Student: The target is a MarR family transcriptional regulator from Streptomyces: MDLTSPPIRTDPLENTVTSRQTRLTEQERRAWQAYVDATTSLQEHLDQQMQHDARMRSVHYGLLIQLSEAPQQRLRMSELARNARISPSRLSHTITRLENRGWVRRETCATDRRGLLAVLTEEGQDVLTRATSVHSAALRQALFGCLSHDQQEALLAIMTTVANGLRR

The starting minibinder is: SEDEEEAEAYREILRINRERLRELQENGGSEEQIDRMLALIFVSQAQFARFLAEAARRRAAAQ

Folding the sequences together gives this model.
Amino acid sequence: MDLTSPPIRTDPLENTVTSRQTRLTEQERRAWQAYVDATTSLQEHLDQQMQHDARMRSVHYGLLIQLSEAPQQRLRMSELARNARISPSRLSHTITRLENRGWVRRETCATDRRGLLAVLTEEGQDVLTRATSVHSAALRQALFGCLSHDQQEALLAIMTTVANGLRR
Amino acid sequence: SEDEEEAEAYREILRINRERLRELQENGGSEEQIDRMLALIFVSQAQFARFLAEAARRRAAAQ
């Protein structure tokens, strides 16, 4: 007796994909939206705090960090451009601005006279230390300042679980 | 495609930086080095996210 059951409506895509559950549940959607909203807002806040308190754009901050981590705090201009995912001409322009502020200088490469190195100066090291302090202080206030200790422990546990699952 | 190659380049940079972070944590890197590396990874993730959003808009516009 089948007249009391509604017909199953199928199309080829729904049959294949629906058997594997393709839509978020309501709980999953709310959590996902909260995650997206929080991480987007945090990124915007940190960018704004770095501009306001350290007078440094994110791209400049990233370049200085790369130089500080490089051997002898210097990198080939070509390598720096590749790492930052910007064109060589845009990098050259950006490095000129950092030179004008005294944070970086160009040098010729001793082993390849056609190559240029970007070198972090002592003033650049000092400004990077200040910028890192600004970034950490902003992060402490914006993310951790509104969380209880238990919430911070839960955040660590949740994110570690997700990360471990993706590695498997 | 050019977008797929660029996305892989972003992933490779992130992979390298995450490995450096692990090395610092395991080999007694200073708190300052660790904080800087975390910040670099965070900035790089934001750059990658912007690239992906723009690539999606380019594909939509081409359709």

Tutor: None of these binders has been made or assayed, so every structure and binding effect is a prediction.

Student: What do Tyr10Phe and Arg36Gln do to the binder? Tyr10 lies against target Arg85, while Arg36 touches target Ile65, Leu128 and Thr132 and hydrogen-bonds to Thr129.

Tutor: Predicted affinity rises, making this mutant the parent sequence. Both positions keep their packing, Gln36 bonds to target Thr132 instead, and binder Gln47 reaches the target backbone. Neutral glutamine may suit this partly hydrophobic patch, though either mutation could be responsible.

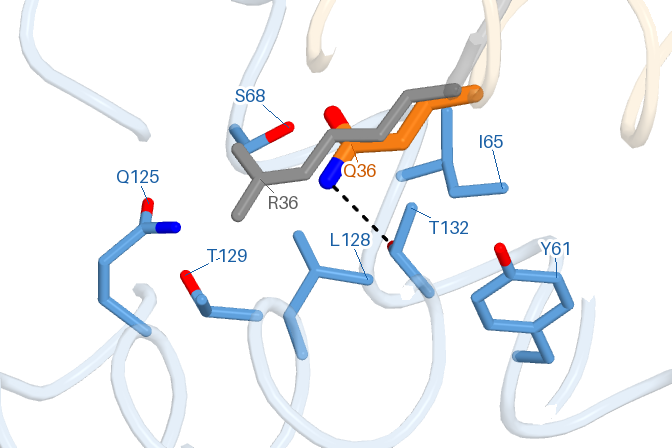
Arg36Gln near target Ile65, Leu128 and Thr132, with the old side chain gray, the new orange and target residues blue. Here and below, any dashes link polar atoms that lie close in one sampled model; a bond that most other predictions lack is treated as absent in the text.

Student: And Ala39Arg with Gln47Asn? Ala39 touches target Tyr61; Gln47 bonds to the backbone of target Ala84 and Arg85.

Tutor: Predicted affinity falls sharply, and no reliable pose emerges. Arginine may crowd the interface, or asparagine fall short of the backbone.

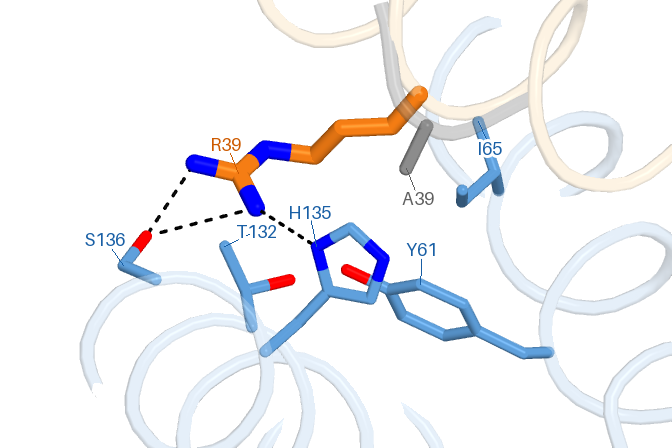
Ala39Arg beside target Tyr61 and His135.

Student: What about Ile13Met and Arg50Leu? Ile13 rests on target Asn83; Arg50 has no lasting partner.

Tutor: The pair is predicted to be harmful. Met13 moves to target Arg85 and Leu50 stays free, so losing the fit against Asn83 may matter.

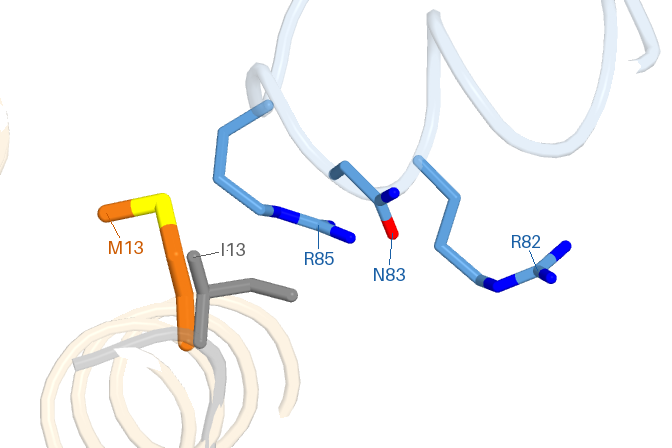
Ile13Met near target Asn83 and Arg85.

Student: Suppose that same isoleucine changes through Ile13Gln, alongside Leu52Met away from the interface?

Tutor: Expect a weaker binder. Gln13 bonds to target Ala84's backbone, but the binder shifts, and its Glu6, Ala9 and Phe10 leave target Arg85. One hydrogen bond apparently cannot compensate.

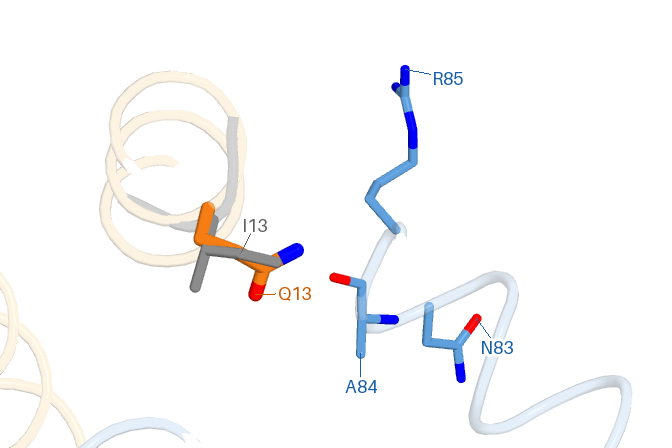
Ile13Gln near target Asn83 and Ala84, with the old binder overlaid on the new pose.

Student: How about Glu32Arg, Leu40Tyr and Phe42Thr? On the target, Glu32 bonds to Thr129, Leu40 covers Gly62 and Ile65, and Phe42 meets Gln43 and Leu46.

Tutor: Predicted affinity falls. Arg32 loses the bond, Tyr40 spreads onto target Ser58 and Tyr61, and Thr42 moves to target His135. Tyrosine's bulk may explain an accompanying shift that rearranges the contacts with target Arg85.

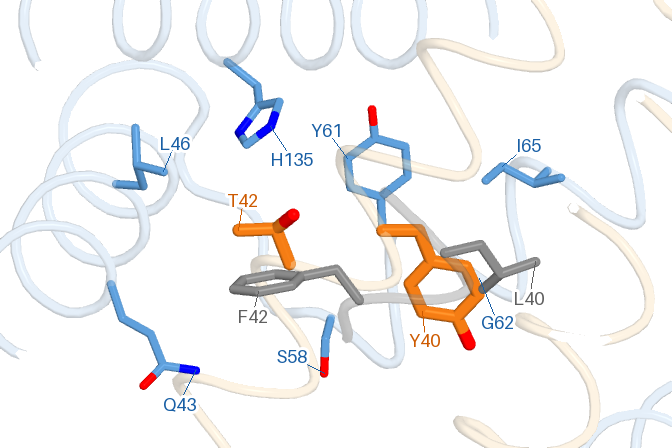
Leu40Tyr and Phe42Thr among target Leu46, Gly62, Ile65 and His135.

Student: And Arg20Thr with Ala46Arg? Arg20 forms a salt bridge with target Glu69, and Ala46 touches target Gln43.

Tutor: This is expected to be a weaker binder. Arg46 gains a bridge to target Asp47, but Thr20 and binder Met37 both lose target Glu69, perhaps a poor exchange.

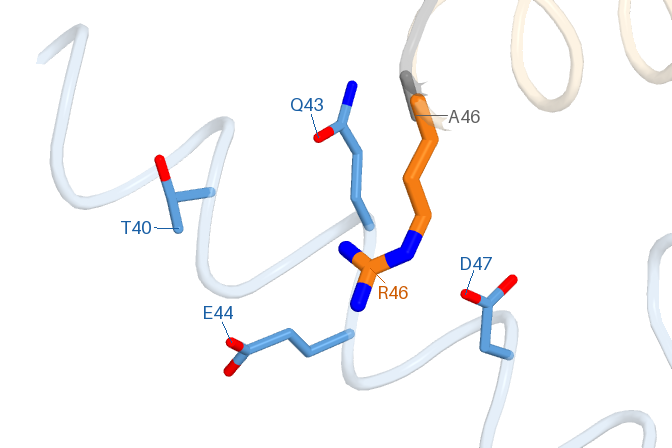
Ala46Arg near target Gln43 and Asp47.

Student: What if Leu40Tyr comes with Phe42Ile, changing the contacts at target Gly62 and Leu46 again?

Tutor: Predicted affinity falls steeply. Ile42 keeps target Leu46 but trades Gln43 for His135. Tyr40 spreads and the binder shifts as before, suggesting that the ring is too large there.

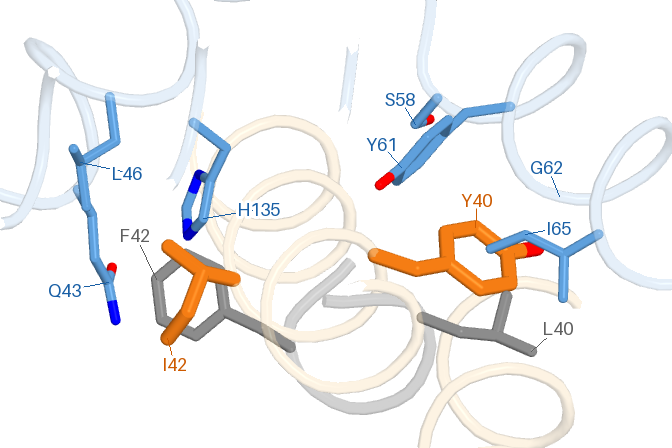
Leu40Tyr and Phe42Ile near target Gly62, Leu46 and His135.

Student: What of Arg20Lys and Ala39Asn, at the contacts with target Glu69 and Tyr61?

Tutor: Together they are predicted to be harmless, without displacing the parent sequence. Lys20 loses the bridge, while Asn39 hydrogen-bonds to target Tyr61 and His135. The effects may cancel, or both may be small.

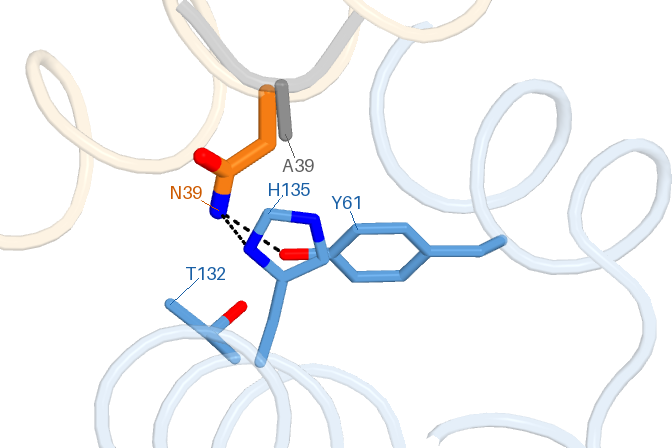
Ala39Asn beside target Tyr61 and His135.

Student: How do Glu6Lys and Ile13Thr fare? Glu6 pairs with target Arg85, and Ile13 touches target Asn83.

Tutor: They are predicted to be very harmful. Lys6 finds no partner, Thr13 only grazes target Ala84, and the binder shifts. Reversing the charge facing Arg85 plausibly contributes.

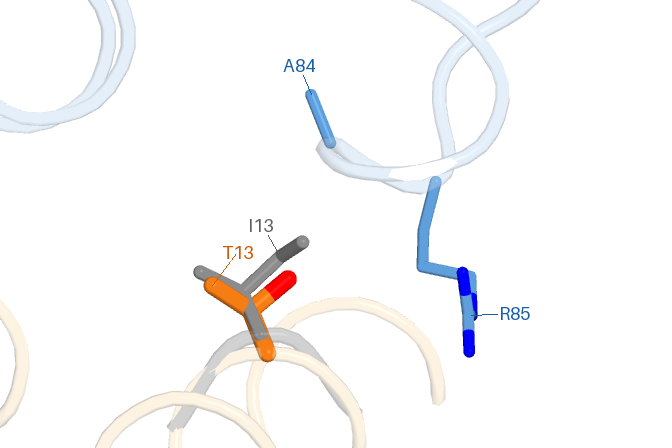
Ile13Thr near target Ala84 and Arg85, with the old binder overlaid on the new pose.

Student: And Arg20Tyr with Phe42Leu, replacing the bridge to target Glu69 and the ring against target Gln43 and Leu46?

Tutor: Expect a much weaker binder, with its placement uncertain. Since losing that bridge was tolerable with lysine, the missing Phe42 ring or tyrosine's bulk seems likelier to blame.

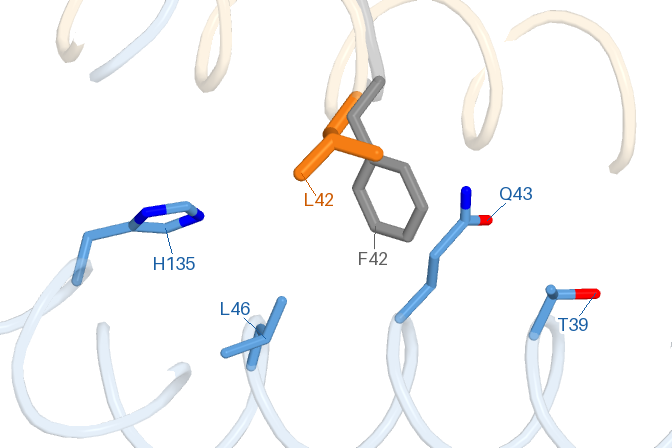
Phe42Leu near target Gln43 and Leu46.

Student: What about Glu6Tyr, Ala9Arg and Gln36His? Glu6 and Ala9 contact target Arg85; Gln36 bonds to target Thr132.

Tutor: Predicted affinity drops greatly. His36 preserves glutamine's contacts, but Tyr6 offers Arg85 only packing, Arg9 hardly reaches it, and binder Gln47 loses its backbone bonds. The trouble probably lies around that target loop.

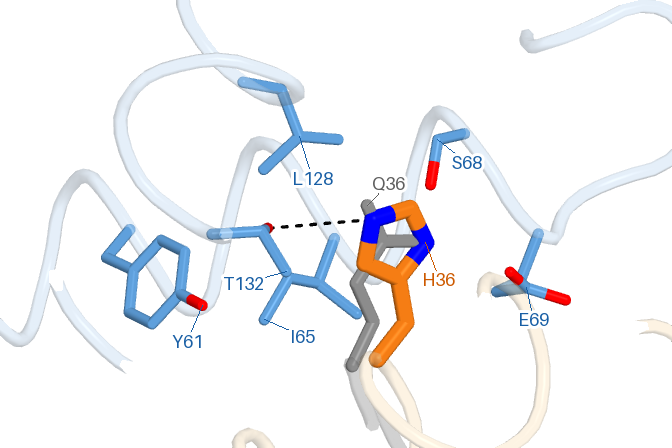
Gln36His near target Ile65, Leu128 and Thr132.

Student: Consider Phe10Tyr, Glu32Gln and Gln47Tyr. The old residues meet target Arg85, Thr129 and the loop backbone, respectively.

Tutor: The mutant is expected to be a far weaker binder. In a shifted pose, Tyr10 loses contact, Gln32 only brushes Thr129, and Tyr47 bonds to target Arg57. Releasing several anchors together probably explains it.

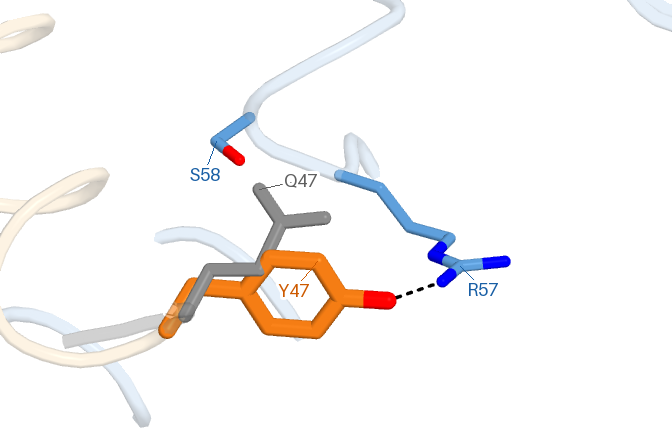
Gln47Tyr near target Arg57 and Ser58, with the old binder overlaid on the new pose.

Student: And Glu6Asp with Phe10Glu, where both original residues contact target Arg85?

Tutor: Predicted affinity plunges, leaving no trustworthy pose. Negative charge alone seems insufficient: Arg85 may need glutamate's reach from position 6 and a ring to lie against at position 10.

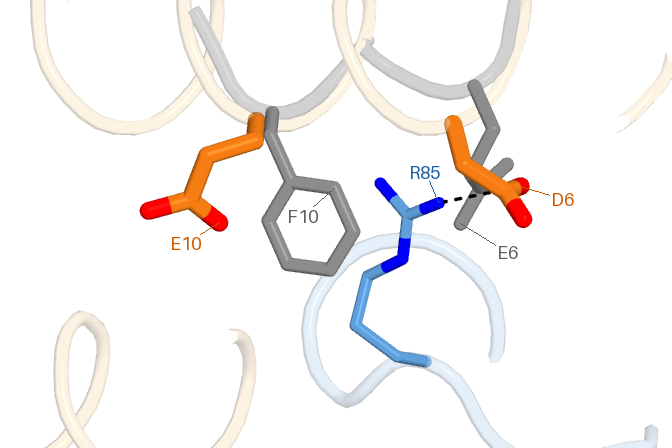
Glu6Asp and Phe10Glu beside target Arg85.

Student: How about Glu5Arg and Ala9Arg? Glu5 has no steady partner; Ala9 touches target Arg85.

Tutor: They are predicted to be strongly harmful. Arg5 stays free and Arg9 rests on Arg85, but binder Gln47 again loses its backbone bonds. Arginine at position 9 may disturb the fit against this loop.

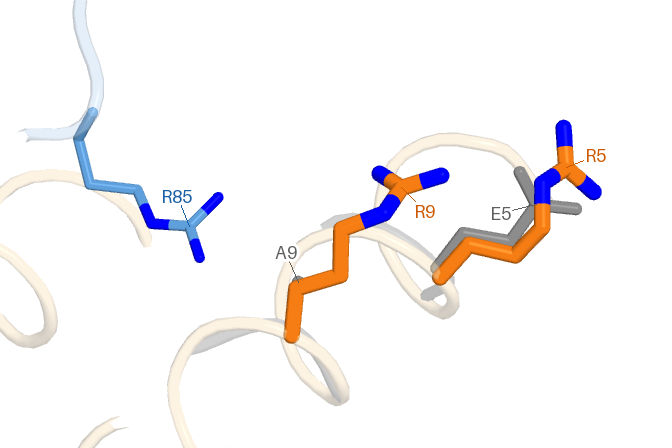
Ala9Arg and Glu5Arg near target Arg85.

Student: What do Ile13Val and Asn17Phe do? Ile13 sits on target Asn83, while Asn17 makes no regular contact.

Tutor: They are predicted to be helpful, and both enter the parent sequence. Val13 keeps Asn83, unlike the other replacements there, and Phe17 reaches target Gln66. Preserving one contact while adding another may explain the gain.

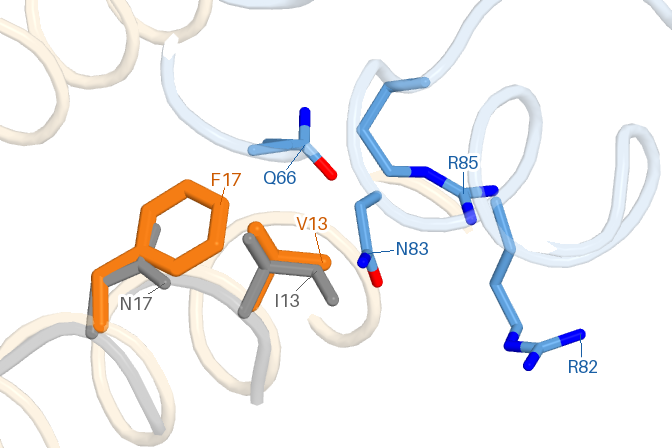
Ile13Val and Asn17Phe near target Asn83 and Gln66.

Student: And Ala9Lys, Val43Ile and Gln47Arg? The old residues meet target Arg85, Ser58 and Ala84's backbone, respectively.

Tutor: Predicted affinity rises, so this becomes the parent sequence. Ile43 keeps Ser58, and Arg47 bonds to the backbone of both Ala84 and Arg85. Lys9 lies against Arg85 despite their like charges. The extra backbone bonding may outweigh that repulsion, but the mutations' effects cannot be separated.

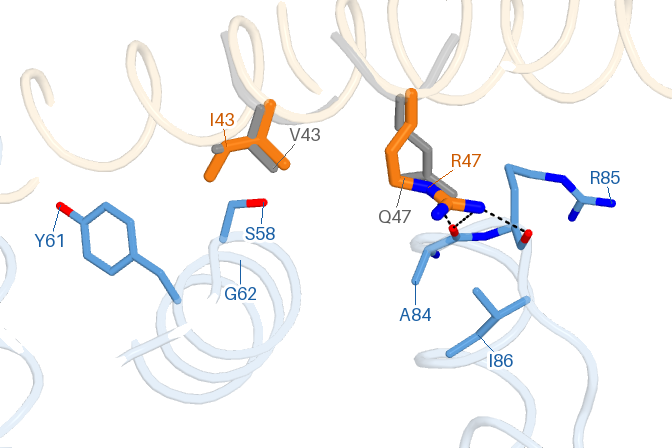
Gln47Arg and Val43Ile near target Ser58, Ala84 and Arg85.

Student: What about Phe17Leu and Glu32Tyr? Phe17 now only skims target Gln66 and Asn83; Glu32 bonds to target Thr129.

Tutor: Expect a weaker binder. Leu17 loses contact, and Tyr32 lies on target Thr129 and Thr132 without the hydrogen bond, which packing may not replace.

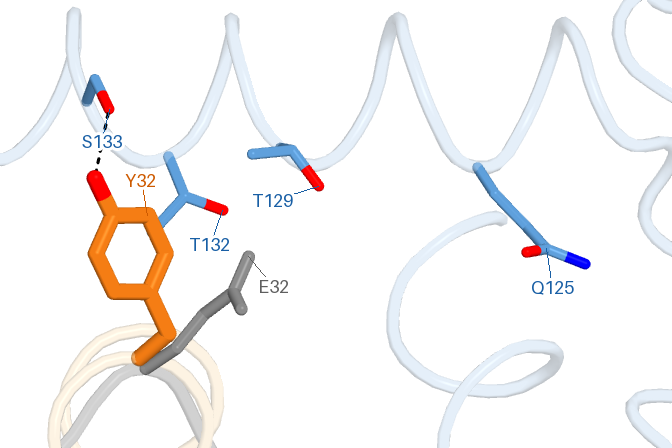
Glu32Tyr near target Thr129 and Thr132.

Student: And Gln36Leu with Phe42Pro? Gln36 bonds to target Thr132; Phe42 covers target Gln43 and Leu46.

Tutor: The pair is predicted to be harmful. Leu36 keeps the packing but cannot form that bond, and binder Glu32 releases target Thr129. Pro42 scarcely touches Gln43 and may also strain its own helix.

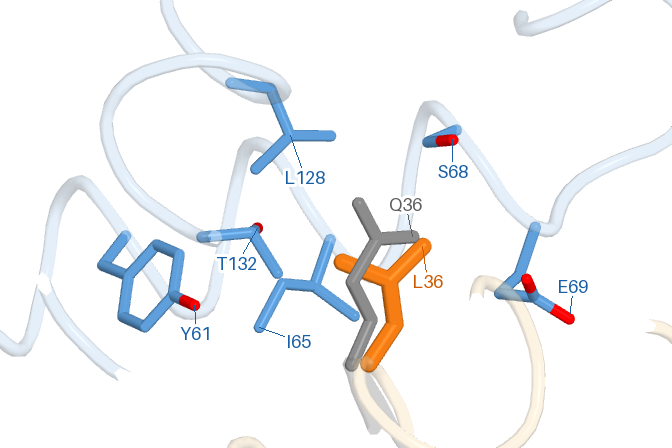
Gln36Leu near target Ile65, Leu128 and Thr132.

Student: Which design is best overall?

Tutor: The one carrying Ala9Lys, Tyr10Phe, Ile13Val, Asn17Phe, Arg36Gln, Val43Ile and Gln47Arg. It has a confidently modelled interface and is expected to bind far more strongly than the starting design: SEDEEEAEKFREVLRIFRERLRELQENGGSEEQIDQMLALIFISQARFARFLAEAARRRAAAQ

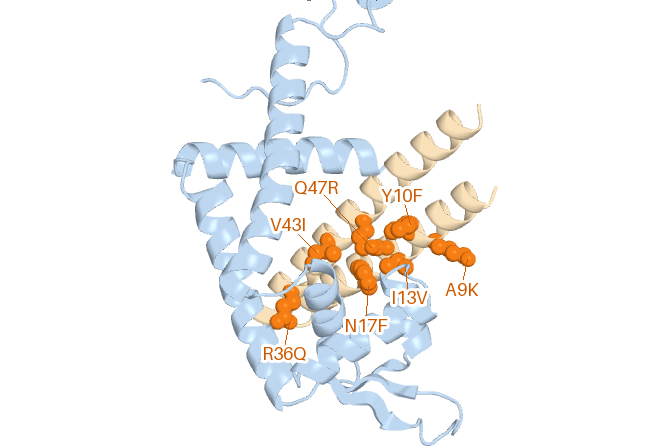
The final complex, with the target pale blue, the binder pale orange and side chains that differ from the start as orange spheres.

Student: So what does this target want from a binder?

Tutor: Around target Asn83 to Arg85, the predictions favor binder Glu6 for a salt bridge, Phe10 for packing, a branched hydrophobic residue at 13, and a long hydrogen-bond donor such as Arg47 for the backbone. Against the target's helices, they favor Leu40 on Gly62 and Ile65, Phe42 on Gln43 and Leu46, and valine or isoleucine at 43 on Ser58. Glu32 and Gln36 supply hydrogen bonds to target Thr129 and Thr132, while binder Arg20's bridge seems more negotiable.

They disfavor arginine at binder positions 9 or 39, tyrosine at 40, and replacing Glu6, Glu32 or Phe42, although every such mutation came with others. New contacts rarely appear to pay when they displace the existing hold on the target's Arg85 loop.